# Mutating a helical minibinder against a YcfA family protein

Target, a YcfA family protein from Archaeoglobales: MSKTLKANKVRKALVKKGFKEKKSRHLKFTLHINGKKQRIWTVMSHSRKDIPIWLQKRMMKQLKFEAEEDFYNFVECPMSYEDYVSYLEKRGYL

Starting binder: SMQELVAILDELARQNNEVDGLYNQTGSRATLARLHSIEDEIDDLLDAMFEEAARVARERARRQHQ

Predicted structure:
């Protein structure tokens, strides 16, 4: 992982892909499909700084990506909400 | 080390998912309390990880000024 990712860009991507944001000590994002909470979630800092590499790696794992390219496509869009749900279904995560 | 903290966080995340599933099935107050306890541990660990990253950054900057 060597790519710079701004926190706000990642927040926006998560919301667009069906994650609900819970604000507490940290930001927790939990995937919902048709209003139903799923067991896919991630966390990030309230900080507006770039997301550090250790956190990018952990977020990638929590979002069920094995390839860096898929994680970046999730963040940078072209991956849609429907593409992400299909990805998870094909791999048995739903 | 950060590697050790990440490993602990991964284990807590697995526990979180297991207990969350049990709560969804049972709705029990004890299971909810256990879930909240795990979530607090995760939050404590995340604070420690961000502190460790900040410490490393300060140490790197200090070395460059010696």
């Amino acid at each position: 992982m060597s790519k710079t990712l701004k926190a706000n860009k990642v927040r926006k991507a998560l919301v667009k892909k069906g994650f609900k944001e819970k604000k507490s000590r940290h930001l927790k994002f939990t995937l919902h499909i048709n209003g139903k909470k799923q067991r896919i979630w991630t966390v990030m800092s309230h900080s507006r700084k770039d997301i550090p590499i250790w956190l990018q790696k952990r977020m990638m794992k929590q979002l069920k990506f094995e390839a860096e390219e898929d994680f970046y496509n999730f963040v940078e869009c072209p991956m849609s909400y429907e593409d992400y749900v299909s990805y998870l279904e094909k791999r048995g995560y739903l | 080390s950060m590697q050790e903290l990440v490993a602990i966080l991964d284990e807590l995340a697995r526990q979180n998912n297991e207990v969350d599933g049990l709560y969804n099935q049972t709705g029990s107050r004890a299971t909810l309390a256990r879930l909240h306890s795990i979530e607090d541990e995760i939050d404590d660990l995340l604070d420690a990880m961000f502190e460790e990253a900040a410490r490393v950054a300060r140490e790197r900057a200090r070395r460059q000024h010696q």

The target's site combines aromatic and aliphatic residues (His26, Trp41, Val43, Trp54, Leu55) with basic ones (Arg25, Lys28, Lys37, Arg39, Arg58, Lys61). The 66-residue binder meets it with two helices. All structures and binding effects here are model predictions, not experimental findings.

Each step mutates the incumbent, the best binder so far, and is compared with it.

## Step 1: Phe50→Asn

Binder Phe50, in helix 2, rests against target His26, Ser45, Trp54 and Leu55. Is Phe50→Asn likely to gain or lose affinity?

Result: It is predicted to lose affinity, and the complex cannot be modelled with confidence. A small polar amide probably cannot replace the ring on this largely nonpolar patch.

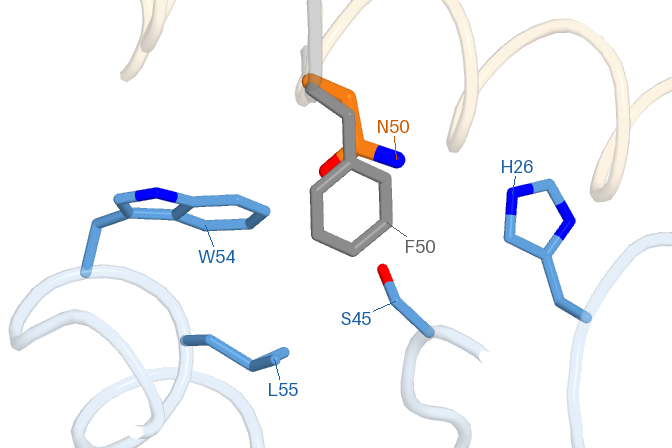
Phe50→Asn with target His26, Ser45, Trp54 and Leu55, showing the old side chain in gray, the new in orange and the target's residues in blue. Dashes in these pictures mark polar contacts in a single prediction; the discussion ignores those that don't recur across predictions.

## Step 2: Ala53→Ile

Binder Ala53, in helix 2, only grazes target Trp54. Does Ala53→Ile make a better binder?

Result: No, a worse one in the model. Isoleucine does pack against Trp54, so the contacts leave the loss unexplained.

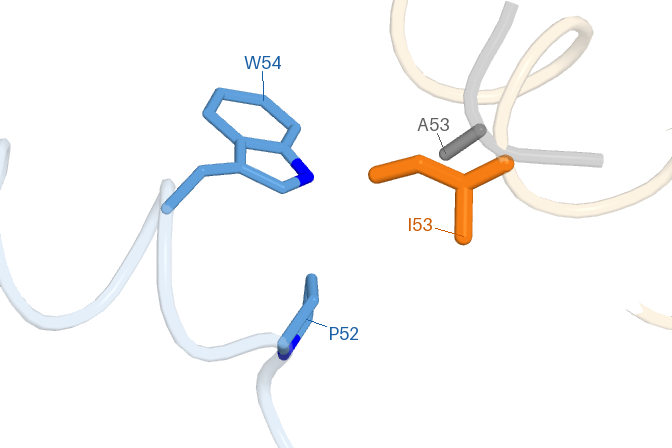
Ala53→Ile beside target Pro52 and Trp54.

## Step 3: Leu46→Met

Binder Leu46, in helix 2, lies against target His26 and Val43. Does Leu46→Met weaken or strengthen the association?

Result: Neither, by prediction. Methionine keeps both partners, while binder Met49 gains target Arg58 and binder Phe50 loses target Leu55. A nonpolar side chain of similar size seems to serve equally well.

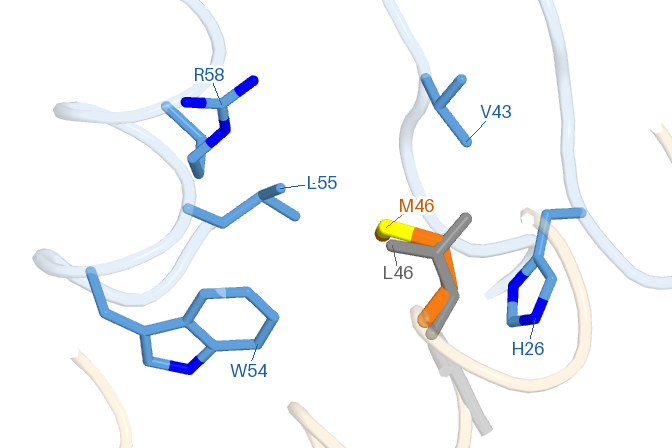
Leu46→Met with target His26, Val43, Trp54, Leu55 and Arg58.

## Step 4: Asp47→Glu

Binder Asp47, in helix 2, forms a salt bridge with target Arg25 and a hydrogen bond with target His26. Is the Asp47→Glu version better than the incumbent?

Result: No, it is predicted to be poorer, and its placement is uncertain. The charge is unchanged, so aspartate's shorter reach may be what suits these partners.

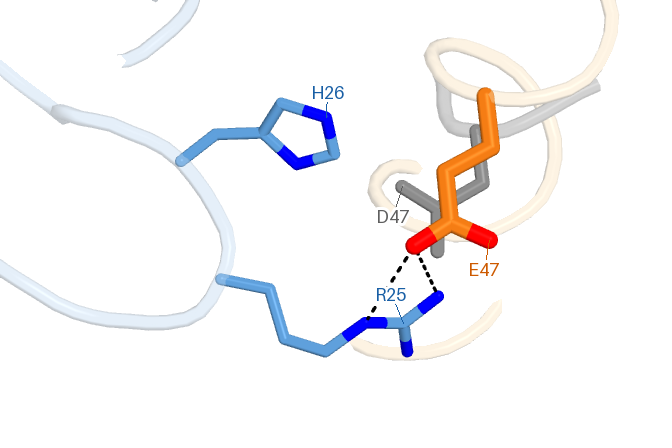
Asp47→Glu beside target Arg25 and His26.

## Step 5: Leu46→Lys

Binder Leu46 covers target His26 and Val43. Does Leu46→Lys retain, exceed or fall short of the incumbent's binding?

Result: Predicted binding falls far short, and no reliable arrangement emerges. Since methionine is tolerated, the likely problem is burying a positive charge against an already basic target.

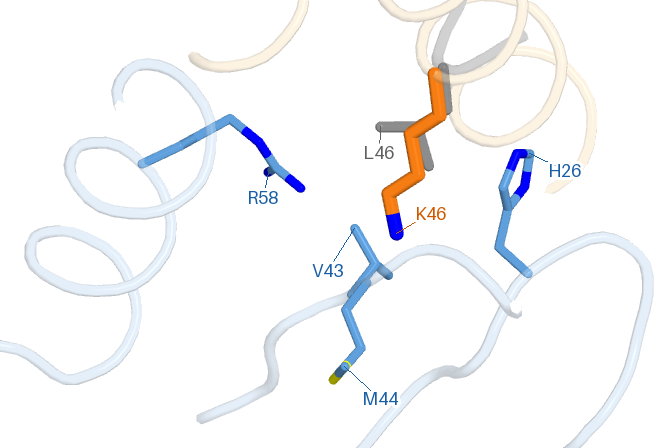
Leu46→Lys, laid onto the earlier design's pose, with target His26, Val43, Met44 and Arg58.

## Step 6: Asp20→Arg/Asp47→Ser

Binder Asp20, in helix 1, pairs with target Lys37, while binder Asp47 holds target Arg25 and His26. Is Asp20→Arg/Asp47→Ser an upgrade or a downgrade?

Result: A large predicted downgrade, with no dependable binding geometry. Removing both acids and placing arginine near Lys37 probably spoils the charge match, though neither mutation can be blamed alone.

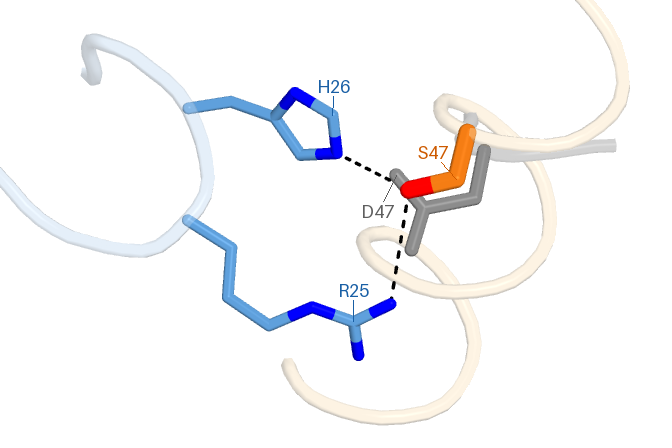
Asp47→Ser beside target Arg25 and His26.

## Step 7: Leu46→Gln/Asp47→Leu

Binder Leu46 touches target His26 and Val43, and its neighbor Asp47 bonds to target Arg25 and His26. Should Leu46→Gln/Asp47→Leu gain or lose affinity?

Result: It is expected to lose a great deal, and the model cannot place it confidently. A polar group replaces nonpolar packing and a hydrocarbon replaces a salt-bridging acid; either or both could be responsible.

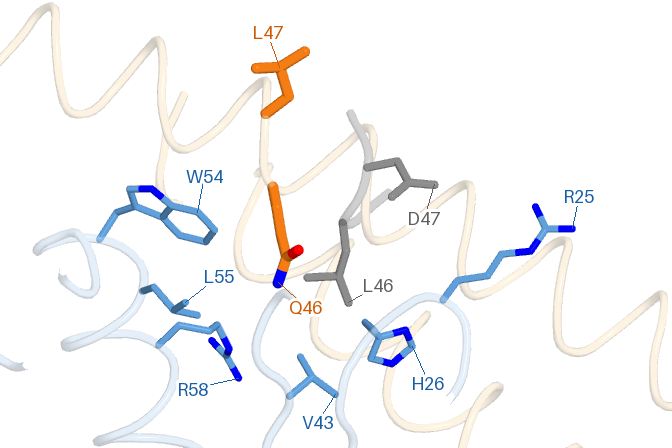
Leu46→Gln/Asp47→Leu with target Arg25, His26, Val43, Trp54, Leu55 and Arg58.

## Step 8: Asp10→Ser

Binder Asp10, in helix 1, makes a salt bridge with target Lys61. Does Asp10→Ser improve the binder?

Result: No, predicted binding worsens and the docking becomes uncertain. Neutral serine cannot form the salt bridge, which is the likely cost.

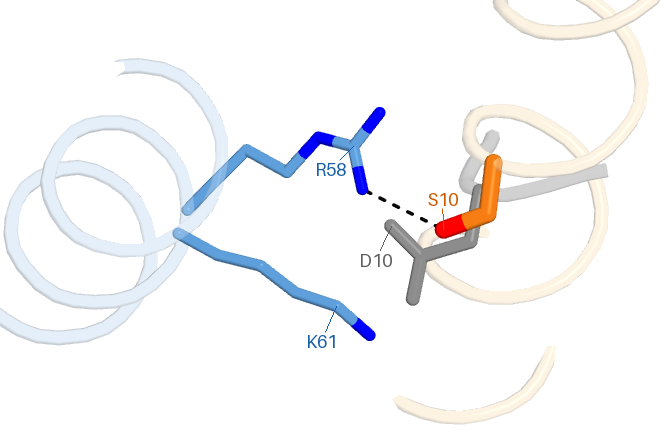
Asp10→Ser near target Arg58 and Lys61.

## Step 9: Ala13→Glu

Binder Ala13, in helix 1, sits against target Trp41. Does Ala13→Glu weaken or strengthen the association?

Result: It does neither in the model, so alanine stays. Glutamate keeps the Trp41 contact and adds a salt bridge to target Arg58 and a hydrogen bond to target Gln62. The cost of stripping water from the acid may cancel their benefit.

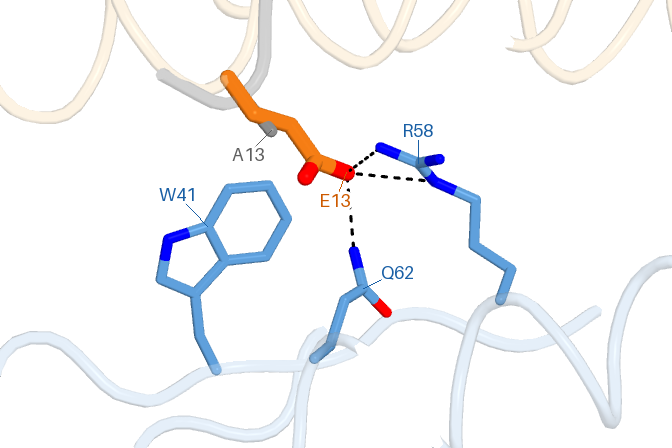
Ala13→Glu with target Trp41, Arg58 and Gln62.

## Step 10: Gly21→Arg/Leu46→Phe

Binder Gly21, in helix 1, hardly reaches target Arg39, and binder Leu46 contacts target His26 and Val43. Is the Gly21→Arg/Leu46→Phe version better than the incumbent?

Result: Yes, it is predicted to bind better and becomes the incumbent. Arg21 lies against Arg39, Phe46 keeps leucine's partners, and binder Met49 gains target Arg58. The ring may fill the nonpolar patch more fully, and arginine favors a helix more than glycine does, but their contributions cannot be separated.

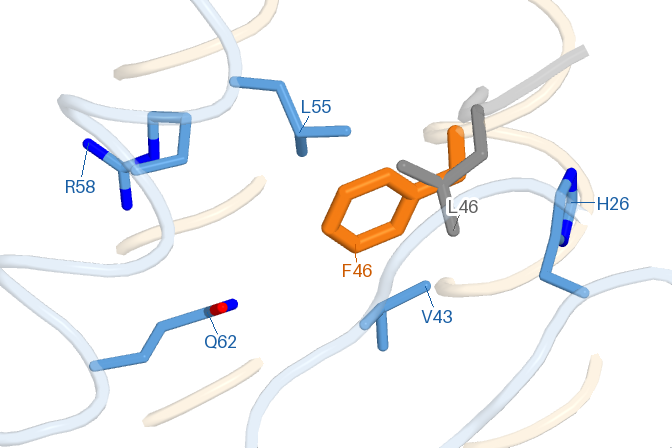
Leu46→Phe with target His26, Val43, Leu55, Arg58 and Gln62.

## Step 11: Asp20→Glu

Binder Asp20 now forms salt bridges with target Lys37 and Arg39. Does Asp20→Glu retain, exceed or fall short of the incumbent's binding?

Result: It falls short in the prediction. Glutamate holds Lys37 but loses the bridge to Arg39, whose positive charge now lies close to binder Arg21. The shorter acid seems better placed to serve both partners.

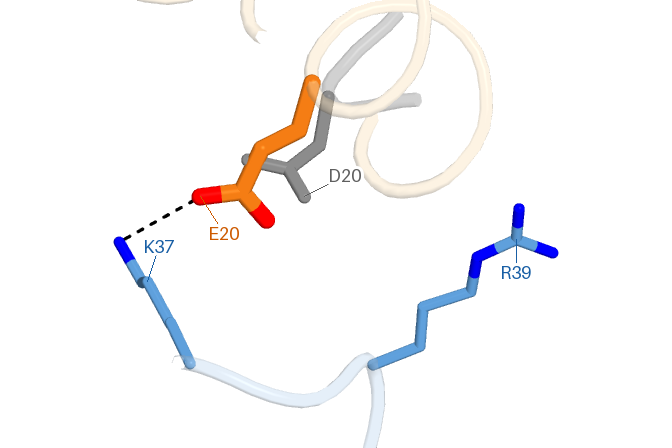
Asp20→Glu beside target Lys37 and Arg39.

## Step 12: Asn16→Phe

Binder Asn16, in helix 1, only brushes target Lys28 and Trp41. Is Asn16→Phe an upgrade or a downgrade?

Result: A predicted upgrade, and it is carried forward. The ring packs against both residues, probably benefiting from the tryptophan's surface and the lysine's hydrocarbon stem. In helix 2, Phe46 gains target Met44 and Ser45, Asp43 hydrogen-bonds to target His26, and Phe50 loses target His26 and Leu55.

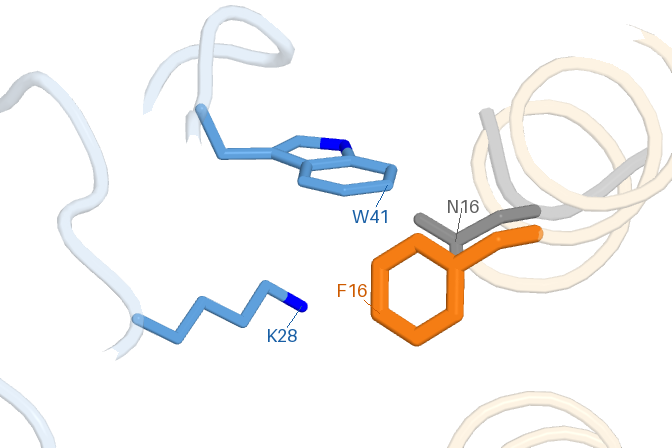
Asn16→Phe with target Lys28 and Trp41.

## Step 13: Leu9→Phe

Binder Leu9, in helix 1, leans on target Arg58. Is Leu9→Phe likely to gain or lose affinity?

Result: It is predicted to gain affinity and becomes the incumbent. Phe9 rests on target Gln62 instead of Arg58. The broader ring may fit this helix surface better, though the change of partner alone does not explain the gain.

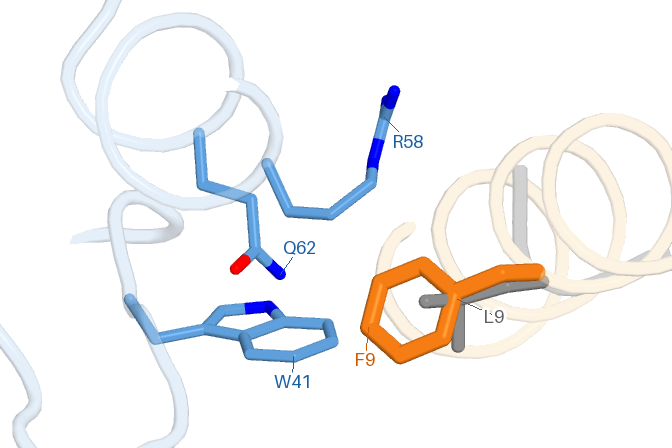
Leu9→Phe with target Trp41, Arg58 and Gln62.

## Step 14: Val6→Tyr

Binder Val6, in helix 1, touches target Arg58. Does Val6→Tyr make a better binder?

Result: No, a worse one by prediction. Tyrosine still meets Arg58, but binder Asn17 and Asp20 lose their bonds to target Arg39, and binder Phe46 loses target Trp54. Binder Arg21 sits near Arg39's like charge, and binder Asp40 gains a backbone hydrogen bond with target Arg25. The bulky ring may shift the whole binder.

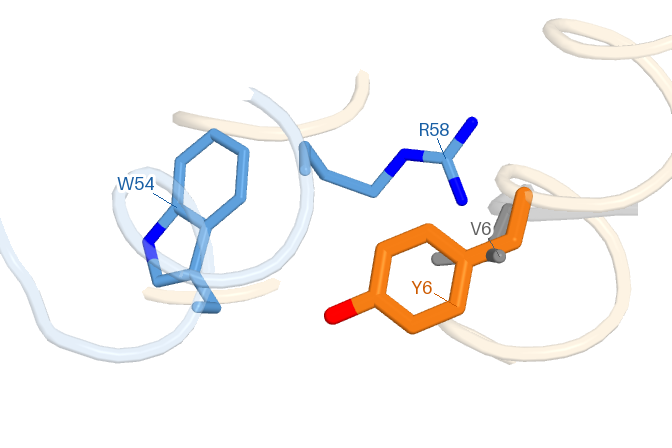
Val6→Tyr beside target Trp54 and Arg58.

## Step 15: Val6→Tyr/Asn24→Asp

Binder Val6 contacts target Arg58, while Asn24, farther along helix 1, scarcely meets target Arg39. Does Val6→Tyr/Asn24→Asp weaken or strengthen the association?

Result: Predicted binding is about level, so the incumbent stays. Tyr6 meets Arg58, and binder Phe46 again loses target Trp54. Asp24 forms salt bridges with target Lys37 and Arg39, and binder Asp20 adds a backbone hydrogen bond with Arg39. Comparison with step 14 suggests that the new acid offsets tyrosine's cost.

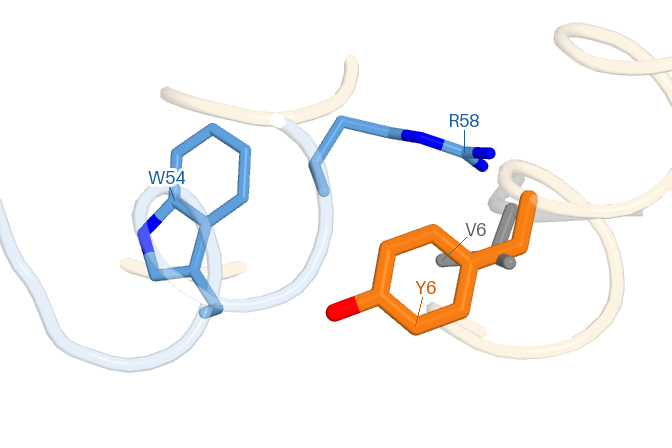
Val6→Tyr, from the Val6→Tyr/Asn24→Asp variant, with target Trp54 and Arg58.

## Step 16: Val6→Tyr/Asp40→Leu

Binder Val6 lies against target Arg58, and Asp40, in helix 2, makes only glancing contact with target Arg25. Is the Val6→Tyr/Asp40→Leu version better than the incumbent?

Result: No, it is modelled as poorer. Tyr6 keeps Arg58, and Leu40 hardly reaches Arg25. Despite new contacts elsewhere, binder Asn17 and Asp20 again lose their bonds to target Arg39, and binder Ile42 loses target Trp41. Leucine appears not to make up for the tyrosine.

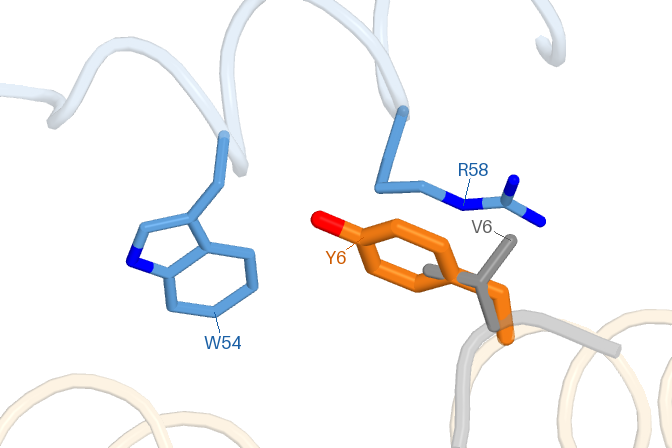
Val6→Tyr, from the Val6→Tyr/Asp40→Leu variant, with target Trp54 and Arg58.

## The final design: Leu9→Phe/Asn16→Phe/Gly21→Arg/Leu46→Phe

The best design comes from step 13. Its interface is confidently modelled, and it is predicted to bind far better than the start.

Final binder: SMQELVAIFDELARQFNEVDRLYNQTGSRATLARLHSIEDEIDDLFDAMFEEAARVARERARRQHQ

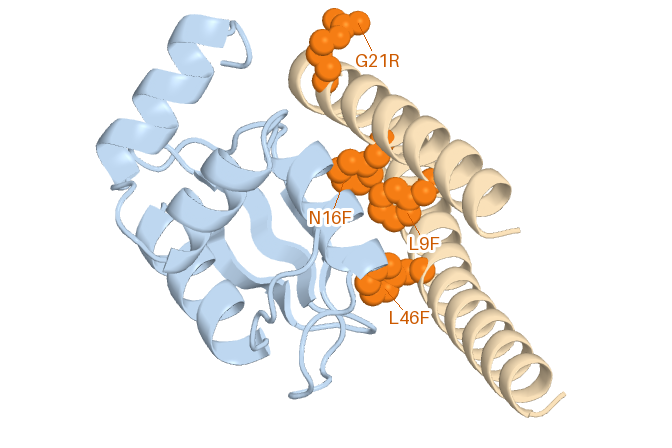
The final complex, with the target in pale blue, the binder in pale orange and the side chains that differ from the start as orange spheres.

## What does this target want from a binder?

The predictions favor aromatic rings on the target's nonpolar surfaces. Binder Phe46 and Phe50 together cover the patch around target His26, Val43, Trp54 and Leu55. Binder Phe16 lies on target Lys28 and Trp41, and binder Phe9 on target Gln62. Phe46 and Arg21 are supported only as a pair.

They also favor acids facing the target's basic residues: binder Asp10 with Arg58 and Lys61, Asp20 with Lys37 and Arg39, and Asp47 with Arg25 and nearby His26. Aspartate does better than glutamate at binder positions 20 and 47. Asp24 looks helpful, but is tested only alongside Tyr6.

The predictions argue against lysine at binder position 46, asparagine at 50, removing those acids, and enlarging Val6 to tyrosine or Ala53 to isoleucine. Added contacts alone, as Glu13 shows, need not improve predicted binding.